# Designing a minibinder against a Bacteroidota acyl-CoA thioesterase

This site mixes several kinds of chemistry. A β-strand offers backbone hydrogen bonds, a neighbouring helix carries both positive and negative charges, and nearby loops set hydrophobic side chains among lysines. A binder has to cover the nonpolar patches without stranding the polar groups between them.

The target is an acyl-CoA thioesterase from an unclassified Bacteroidota bacterium, possibly a single domain of it: MEFKKELEDFTHIIKIPIRYNDMDTFGHVNNKAYLSYLEEARIDFHKKVFNWNGKLDFNAVVAKIEINYLKPVFYGDTLYAYTRLSNIGNKSFEITTVFVVEKTDSKLIKVSDSKVVLVTIDLKTGKTAIISETEREKLEPLLNSKS

The starting design is a 94-residue minibinder: SAIRKFTLDLAKEQLRAFRQLRKQAEKEMEAAEEEDDDDDDDGGDKRVVIDLAPAIRDILRDMAEQQRQFAEEHGVDDDDVVEQLANWLRLLSQ

This is the structural model for those sequences.
């Protein structure tokens, strides 16, 4: 019950296609496969928030990844990634992604959570850069966890 | 032209370097799994932290130095090199 309320703060949801090659020798999703799943969630977030048109309009790179592995995920599980903006700084922002398995009785089980920090890069100076006002205007409303 | 070819080659090099960051993250994930493959996570909880900031700094420093050296050697404005590079990066990342 309370976990479902936590998910209401999340603005971006995608279904993760679990592949057989994602399994380790014990039949569980390999921990490093989550790096791919996080990448898919980040791309979806970028497309929807910035109206991405295939150009690098937001020059951000992943600088830090934290992942908590809570429960195993198996081939055939229905896996979702719930993503929200969780922090915005001067030169960086943080997205939180919670991984959820939906059981056949529609119960939702949290199997992992993560935080990813992205830093803005100025290609002219080769240094990190302040998030532009245009980008900040698109990001800041998301901190209130609204749909 | 020389500036167009240099900036295209550099853009490709930068994209390759950022892809290698993903492989570095995978290696760090594997190393963390091997070291912490025990039952202390009693309930399956494991926390892995991957910090890529140092590698990002190295990549950016190397790219900026190459841009500066090219501009100096060819007598062109640093800003022109960087602008062309940024255009290539936008095109190649689509």
């Amino acid at each position: 019950m309370e976990f479902k309320k936590e998910l209401e703060d999340f603005t971006h949801i995608i279904k993760i296609p679990i592949r057989y090659n994602d399994m380790d020798t014990f039949g569980h999703v390999n921990n490093k496969a989550y790096l791919s799943y996080l990448e898919e969630a980040r791309i979806d977030f970028h497309k929807k928030v910035f109206n991405w048109n295939g150009k690098l309009d937001f020059n951000a790179v992943v600088a830090k990844i934290e992942i908590n592995y809570l429960k195993p995920v198996f081939y055939g599980d229905t896996l979702y990634a719930y993503t929200r903006l969780s922090n915005i700084g001067n030169k960086s922002f943080e997205i939180t992604t919670v991984f959820v398995v939906e059981k056949t009785d529609s119960k939702l089980i949290k199997v992992s959570d993560s935080k990813v920090v992205l830093v803005t890069i100025d290609l002219k100076t080769g240094k990190t850069a302040i998030i532009s006002e245009t980008e900040r205007e698109k990001l800041e409303p998301l901190l209130n966890s609204k749909s | 032209s020389a500036i167009r070819k240099f900036t295209l080659d550099l853009a490709k090099e930068q994209l390759r370097a950022f892809r290698q960051l993903r492989k570095q993250a995978e290696k760090e994930m594997e190393a963390a799994e091997e070291e912490d493959d025990d039952d202390d996570d009693d309930g399956g909880d494991k926390r892995v932290v991957i910090d890529l900031a140092p590698a990002i700094r190295d990549i950016l420093r190397d790219m900026a130095e190459q841009q500066r050296q090219f501009a100096e050697e060819h007598g062109v404005d640093d800003d022109d090199v960087v602008e062309q590079l940024a255009n290539w990066l936008r095109l190649l990342s689509q």

All structures and binding effects described here are computed, not measured.

The binder's short strand pairs with the target's Ile65, Ile67 and Tyr69. Its first helix lies against the target's helical residues from Asn31 to Glu39, and its second and third helices reach the target's loop around Leu123. Every replacement is in the binder, and each mutant is built on and compared with the best design so far.

## Glutamate 26 to valine and glutamate 30 to tryptophan

In the first helix, Glu26 packs against the target's Lys32 and Leu35, while Glu30 forms a salt bridge with Lys32. With both replaced, predicted binding is far weaker.

The mutant cannot be placed on the target with confidence, so its contacts are unknown. Removing the negative charge beside Lys32 may be costly, as may putting β-branched valine in a helix, but the effects cannot be separated.

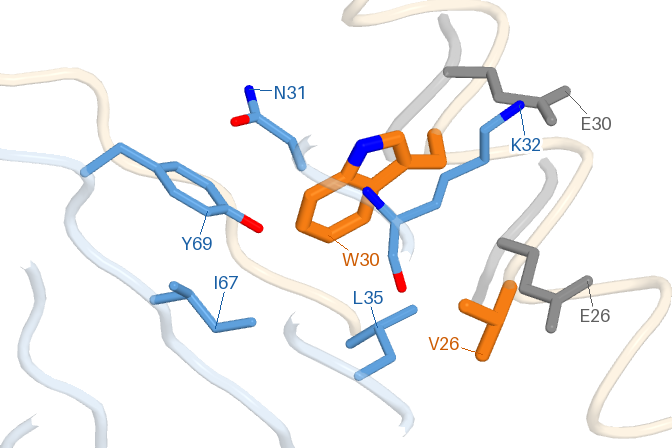
Glutamate 26 to valine and glutamate 30 to tryptophan near the target's Lys32 and Leu35, with old side chains gray, new ones orange and target residues blue. The close-ups each come from a single predicted structure, whose polar contacts are dashed; some don't hold up in repeat predictions, and the text doesn't count them.

## Isoleucine 56 to phenylalanine

Ile56, in the second helix, rests on Val61 and Ala63 of the target's strand. Phenylalanine here weakens predicted binding.

The ring keeps those partners and adds Val62. The binder also gains contacts with the target's Phe58 and Lys124, but its Phe18 leaves the target's Val61. The larger side chain probably crowds a spot that isoleucine already fills.

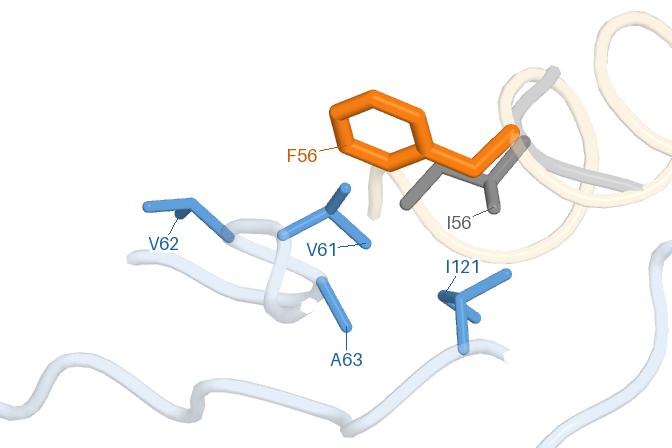
Isoleucine 56 to phenylalanine, with the target's Val61, Val62, Ala63 and Ile121.

## Valine 82 to leucine

Val82, in the third helix, lies against the target's Lys124. Lengthening it leaves predicted binding about the same.

Leucine only grazes the target's Lys124 and Thr125, suggesting that the extra carbon finds little to bury. Valine stays.

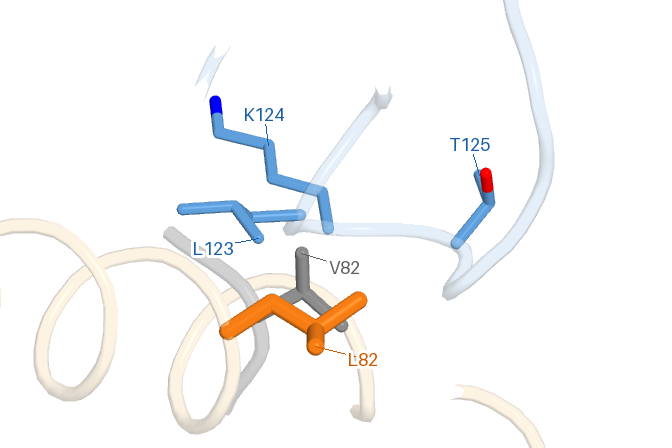
Valine 82 to leucine, beside the target's Leu123, Lys124 and Thr125.

## Glutamate 33 to lysine

Glu33, in the first helix, sits close to the like charge of the target's Asp24. Reversing its charge makes no real difference to predicted binding.

Lysine makes only glancing contact with the target's Asp24 and Asn31 and forms no salt bridge. Water may screen the original repulsion, and glutamate is retained.

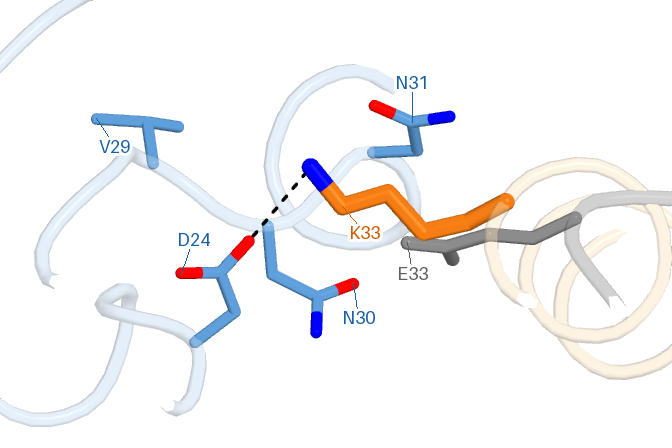
Glutamate 33 to lysine, near the target's Asp24, Asn30 and Asn31.

## Glutamine 14 to phenylalanine

Gln14, in the first helix, has no lasting contact with the target. Predicted binding is stronger with phenylalanine, and this mutant becomes the best design so far.

The new ring packs against the target's Phe58. In the second helix, Met63 and Ala64 now meet the target's Leu123 and Thr125, and Gln67 hydrogen-bonds to the Leu123 backbone, although the binder's Met29 loses the target's Tyr69. Covering an aromatic side chain and settling against the adjacent loop could both contribute.

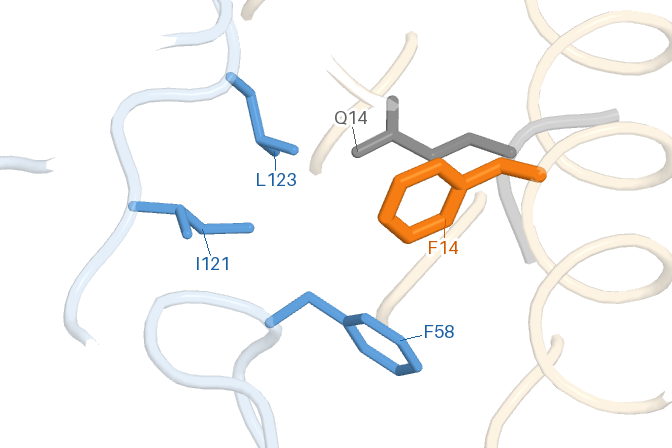
Glutamine 14 to phenylalanine, with the target's Phe58, Ile121 and Leu123.

## Valine 48 to glutamine and leucine 60 to lysine

Val48, on the binder's strand, pairs with the backbone of the target's Ile67 and packs against Tyr69. Leu60, in the second helix, covers the target's Ile121 and Gly126. The double mutant has weaker predicted binding.

Gln48 keeps the pairing but trades packing on Tyr69 for a hydrogen bond. Lys60 leaves Ile121, lying along the target's Gly126 and Lys127 and hydrogen-bonding to Thr128. The binder's Met63 and Ala64 also lose their loop contacts. The new polar bonds probably fail to repay the lost nonpolar packing, though either replacement could be responsible.

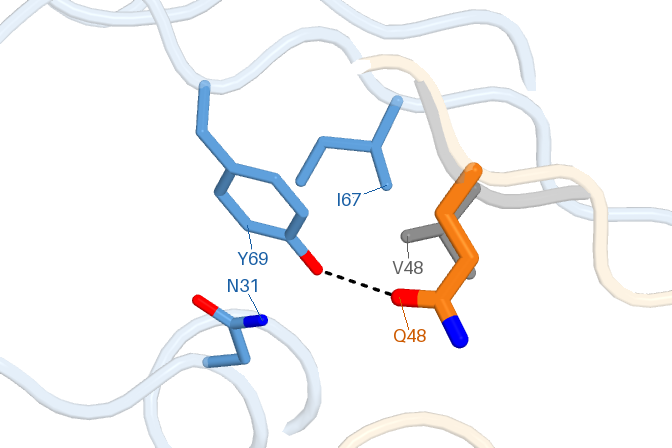
Valine 48 to glutamine, beside the target's Asn31, Ile67 and Tyr69.

## Leucine 89 to phenylalanine

Leu89, in the third helix, now touches both Phe58 and Leu123 of the target. Predicted binding weakens when it becomes phenylalanine.

The ring retains only Leu123, and the binder's Phe14 also loses Phe58. The extra bulk appears to disrupt this small hydrophobic cluster.

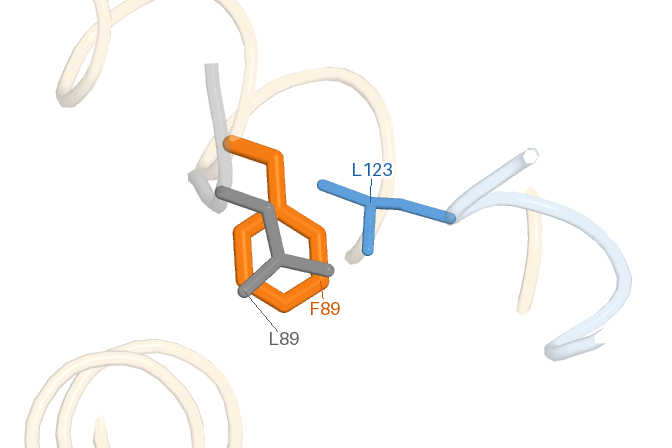
Leucine 89 to phenylalanine beside the target's Leu123, with the old binder overlaid on the new pose.

## Glutamate 33 to glutamine

Glu33 is still near the target's Asp24 and also packs against Asn31. With the neutral amide, predicted binding is essentially unchanged.

Gln33 hydrogen-bonds to the target's Asp24 and to the Asn31 backbone. Such bonds may simply substitute for bonds to water, and the replacement is not carried forward.

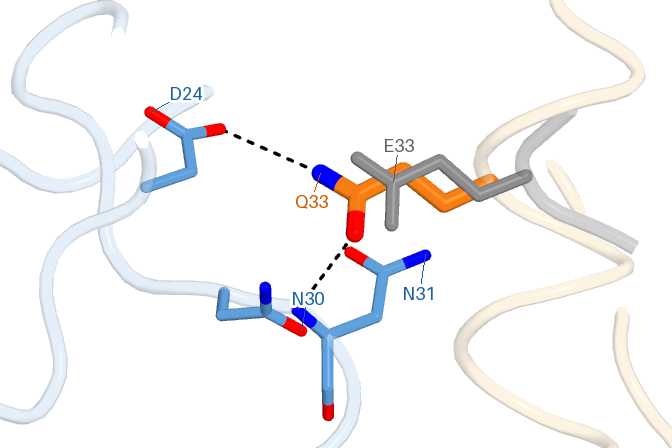
Glutamate 33 to glutamine, with the target's Asp24, Asn30 and Asn31.

## Methionine 29 to leucine and aspartate 78 to tyrosine

Met29, in the first helix, packs against the target's Asn31, Lys32 and Leu35. Asp78, in the third, touches the target's Lys124. Together the replacements give stronger predicted binding, and both join Phe14 in the best design so far.

Leu29 keeps methionine's partners, reaches the target's Ile67 and makes a backbone hydrogen bond to Asn31. Tyr78 packs against Lys124 and hydrogen-bonds to its backbone. Leucine may fit with less loss of flexibility, while tyrosine offers a flat face for lysine's hydrocarbon chain. Neither is tested alone, so the credit belongs to the pair.

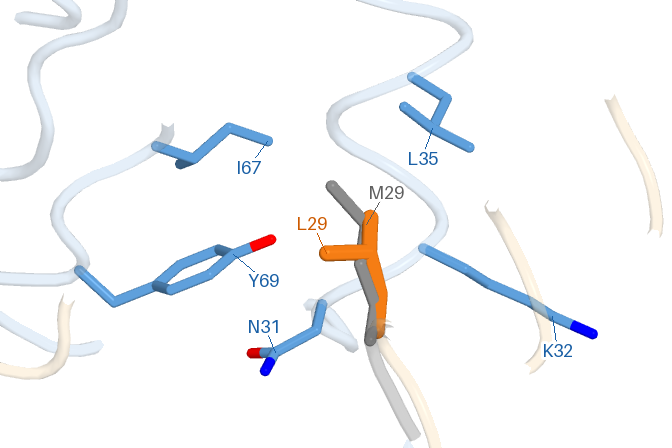
Methionine 29 to leucine, among the target's Asn31, Lys32, Leu35 and Ile67.

## Glutamate 26 to leucine and glutamate 33 to glutamine

Glu26 lies on the target's Lys32 and Leu35. Glu33, still near the target's Asp24, now touches Asn30 and Asn31 and hydrogen-bonds to the Asn31 backbone. Predicted binding holds level in this mutant, which is set aside.

Leu26 keeps the same partners and Gln33 keeps Asn31, but the binder's Leu29 loses its hydrogen bond and its contact with the target's Leu35. Position 26 apparently does not need a charge.

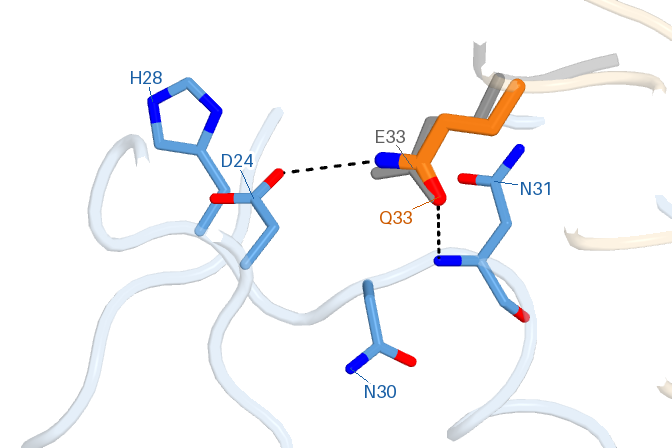
Glutamate 33 to glutamine, near the target's Asp24, His28, Asn30 and Asn31.

## Lysine 46 to glutamine

Lys46, on the binder's strand, pairs with the backbone of the target's Tyr69 and packs against that residue. Glutamine neither strengthens nor weakens predicted binding appreciably, so lysine remains.

The pairing survives, and a hydrogen bond to the target's Asn31 replaces the packing. The binder's Phe14, Leu15 and Leu89 all lose the target's Phe58 without an evident penalty, which cautions against explaining an outcome by that patch alone.

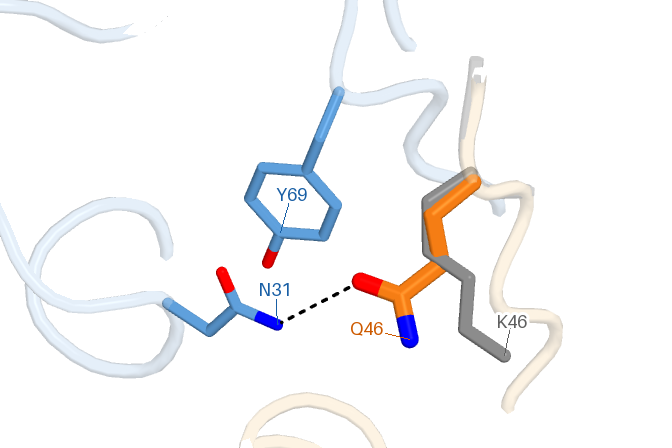
Lysine 46 to glutamine, with the target's Asn31 and Tyr69.

## Aspartate 45 to proline

Asp45, in the loop just before the binder's strand, touches the target's Leu70. Predicted binding is much the same with proline.

Pro45 also rests on Leu70, while the binder's Lys46 stops packing against the target's Tyr69. The loop seems to tolerate a rigid residue without benefiting, and aspartate is kept.

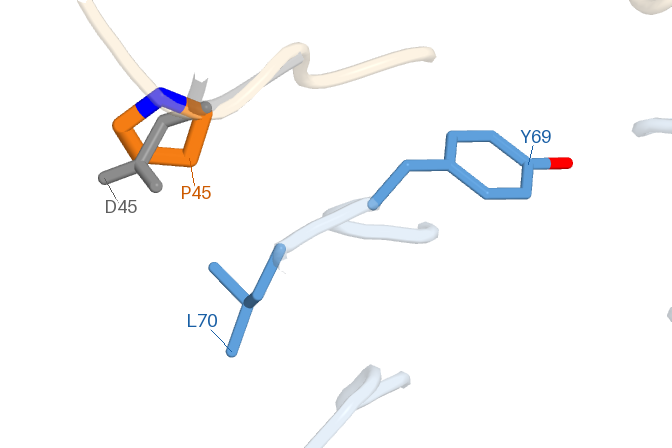
Aspartate 45 to proline, beside the target's Tyr69 and Leu70.

## Glutamate 33 to glutamine and lysine 46 to glutamine

These binder residues flank the target's Asn31, with Glu33 touching it near Asp24 and Lys46 paired with Tyr69. Neutralizing both leaves predicted binding about where it was.

Gln33 hydrogen-bonds to the target's Asp24 and the Asn31 backbone, and Gln46 bonds to Asn31 while keeping its pairing. As with each replacement alone, the new bonds seem to add little, and neither is adopted.

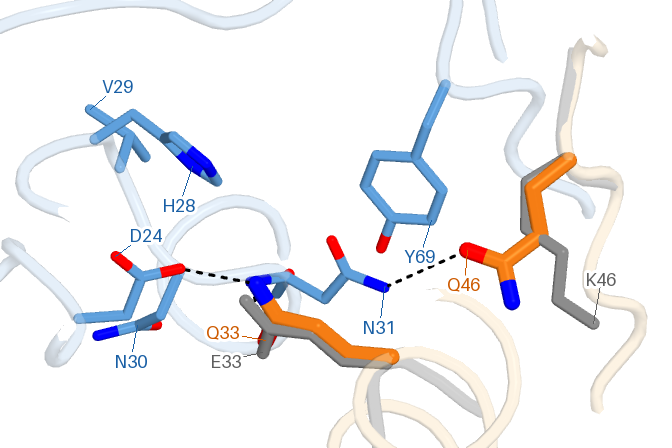
Glutamate 33 and lysine 46, each changed to glutamine, around the target's Asp24, Asn31 and Tyr69.

## Leucine 85 to tyrosine

Leu85, in the third helix, makes no consistent contact with the target. For the tyrosine mutant, predicted binding is weaker.

Tyr85 does not engage the target either, but the binder's Met63 and Gln67 lose the target's Leu123, and its Tyr78 stops packing on Lys124. The larger ring may disturb the helix packing that positions these residues.

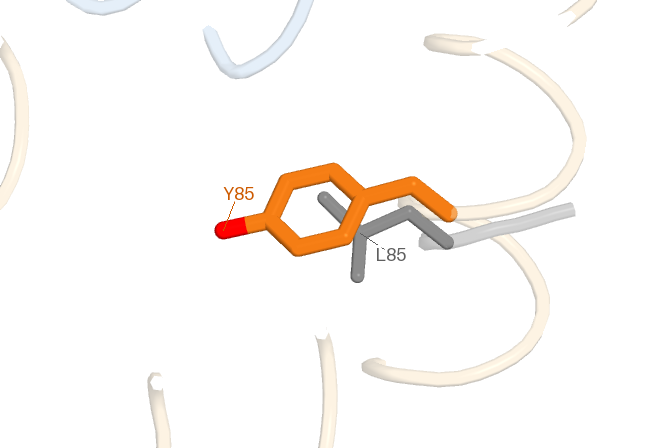
Leucine 85 to tyrosine, with no target residue close enough to be drawn.

## Isoleucine 50 to valine and leucine 85 to tyrosine

Ile50, on the binder's strand, hydrogen-bonds through its backbone to the target's Ile65, while Leu85 has no regular target partner. This combination weakens predicted binding.

Val50 preserves the backbone bond, Tyr85 again finds no partner, and the binder's Met63 and Gln67 again lose the target's Leu123. Tyrosine is the likelier cause, since it produces these losses alone.

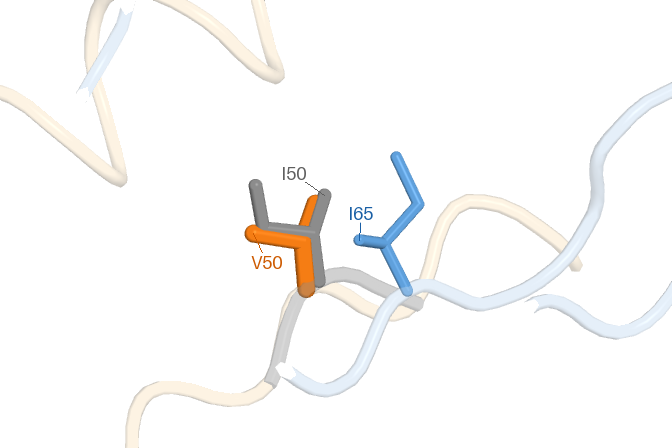
Isoleucine 50 to valine, opposite the target's Ile65.

## Glutamate 26 to leucine and aspartate 45 to proline

Glu26 contacts the target's Lys32 and Leu35, and Asp45 contacts its Leu70. Replacing both brings no clear change in predicted binding, and neither replacement is retained.

Each new residue keeps its predecessor's partners. The binder's Arg22 adds packing on the target's Glu39, but its Leu29 again loses the Asn31 hydrogen bond and the Leu35 contact. Leu26 may be competing with its neighbour for the same surface.

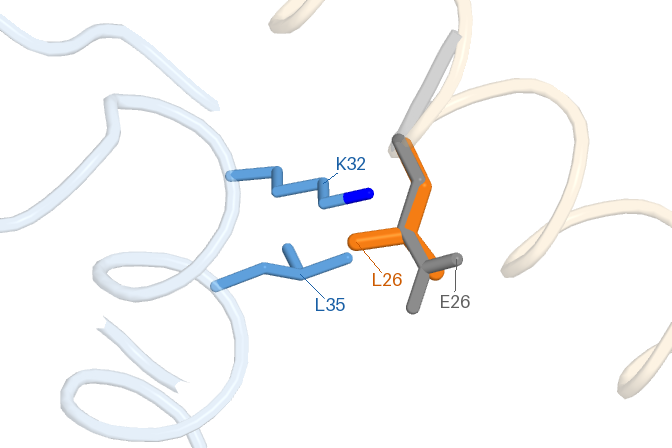
Glutamate 26 to leucine, against the target's Lys32 and Leu35.

## Glutamine 14 to phenylalanine, methionine 29 to leucine and aspartate 78 to tyrosine

The best design overall carries these three replacements. Its predicted binding is far stronger than that of the starting design, and its interface is modelled with confidence.

Final sequence: SAIRKFTLDLAKEFLRAFRQLRKQAEKELEAAEEEDDDDDDDGGDKRVVIDLAPAIRDILRDMAEQQRQFAEEHGVDYDDVVEQLANWLRLLSQ

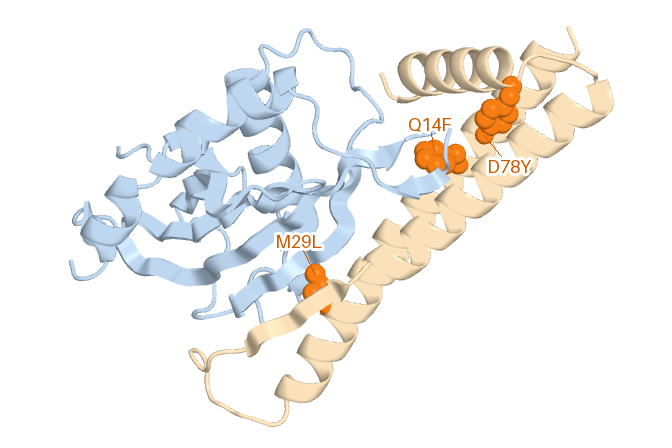
The final complex, with the target pale blue, the binder pale orange and the side chains that differ from the start as orange spheres.

## What the predictions favor

The modelled interface rests on backbone hydrogen bonds from binder positions 46, 48, 50, 52 and 53 to the target's strand between Ala63 and Tyr69. Salt bridges accompany them, linking the binder's Arg22, Glu30, Arg47 and Asp79 to the target's Glu39, Lys32, Glu66 and Lys124, respectively. None of these bridges is tested in isolation.

Around that framework, the predictions favor nonpolar side chains of matching size. In the binder, this means phenylalanine at 14 facing the target's Phe58, isoleucine at 56 over Val61 and Ala63, and leucine at 89 between Phe58 and Leu123. They also favor leucine at 29, by the target's Leu35 and Ile67, together with tyrosine at 78 along its Lys124.

The predictions argue against aromatic rings at binder positions 56, 85 and 89, against making 48 and 60 polar together, and against combining valine at 26 with tryptophan at 30. Leucine at 26 or 82, proline at 45, glutamine at 46, and lysine or glutamine at 33 are tolerated, but none strengthens predicted binding.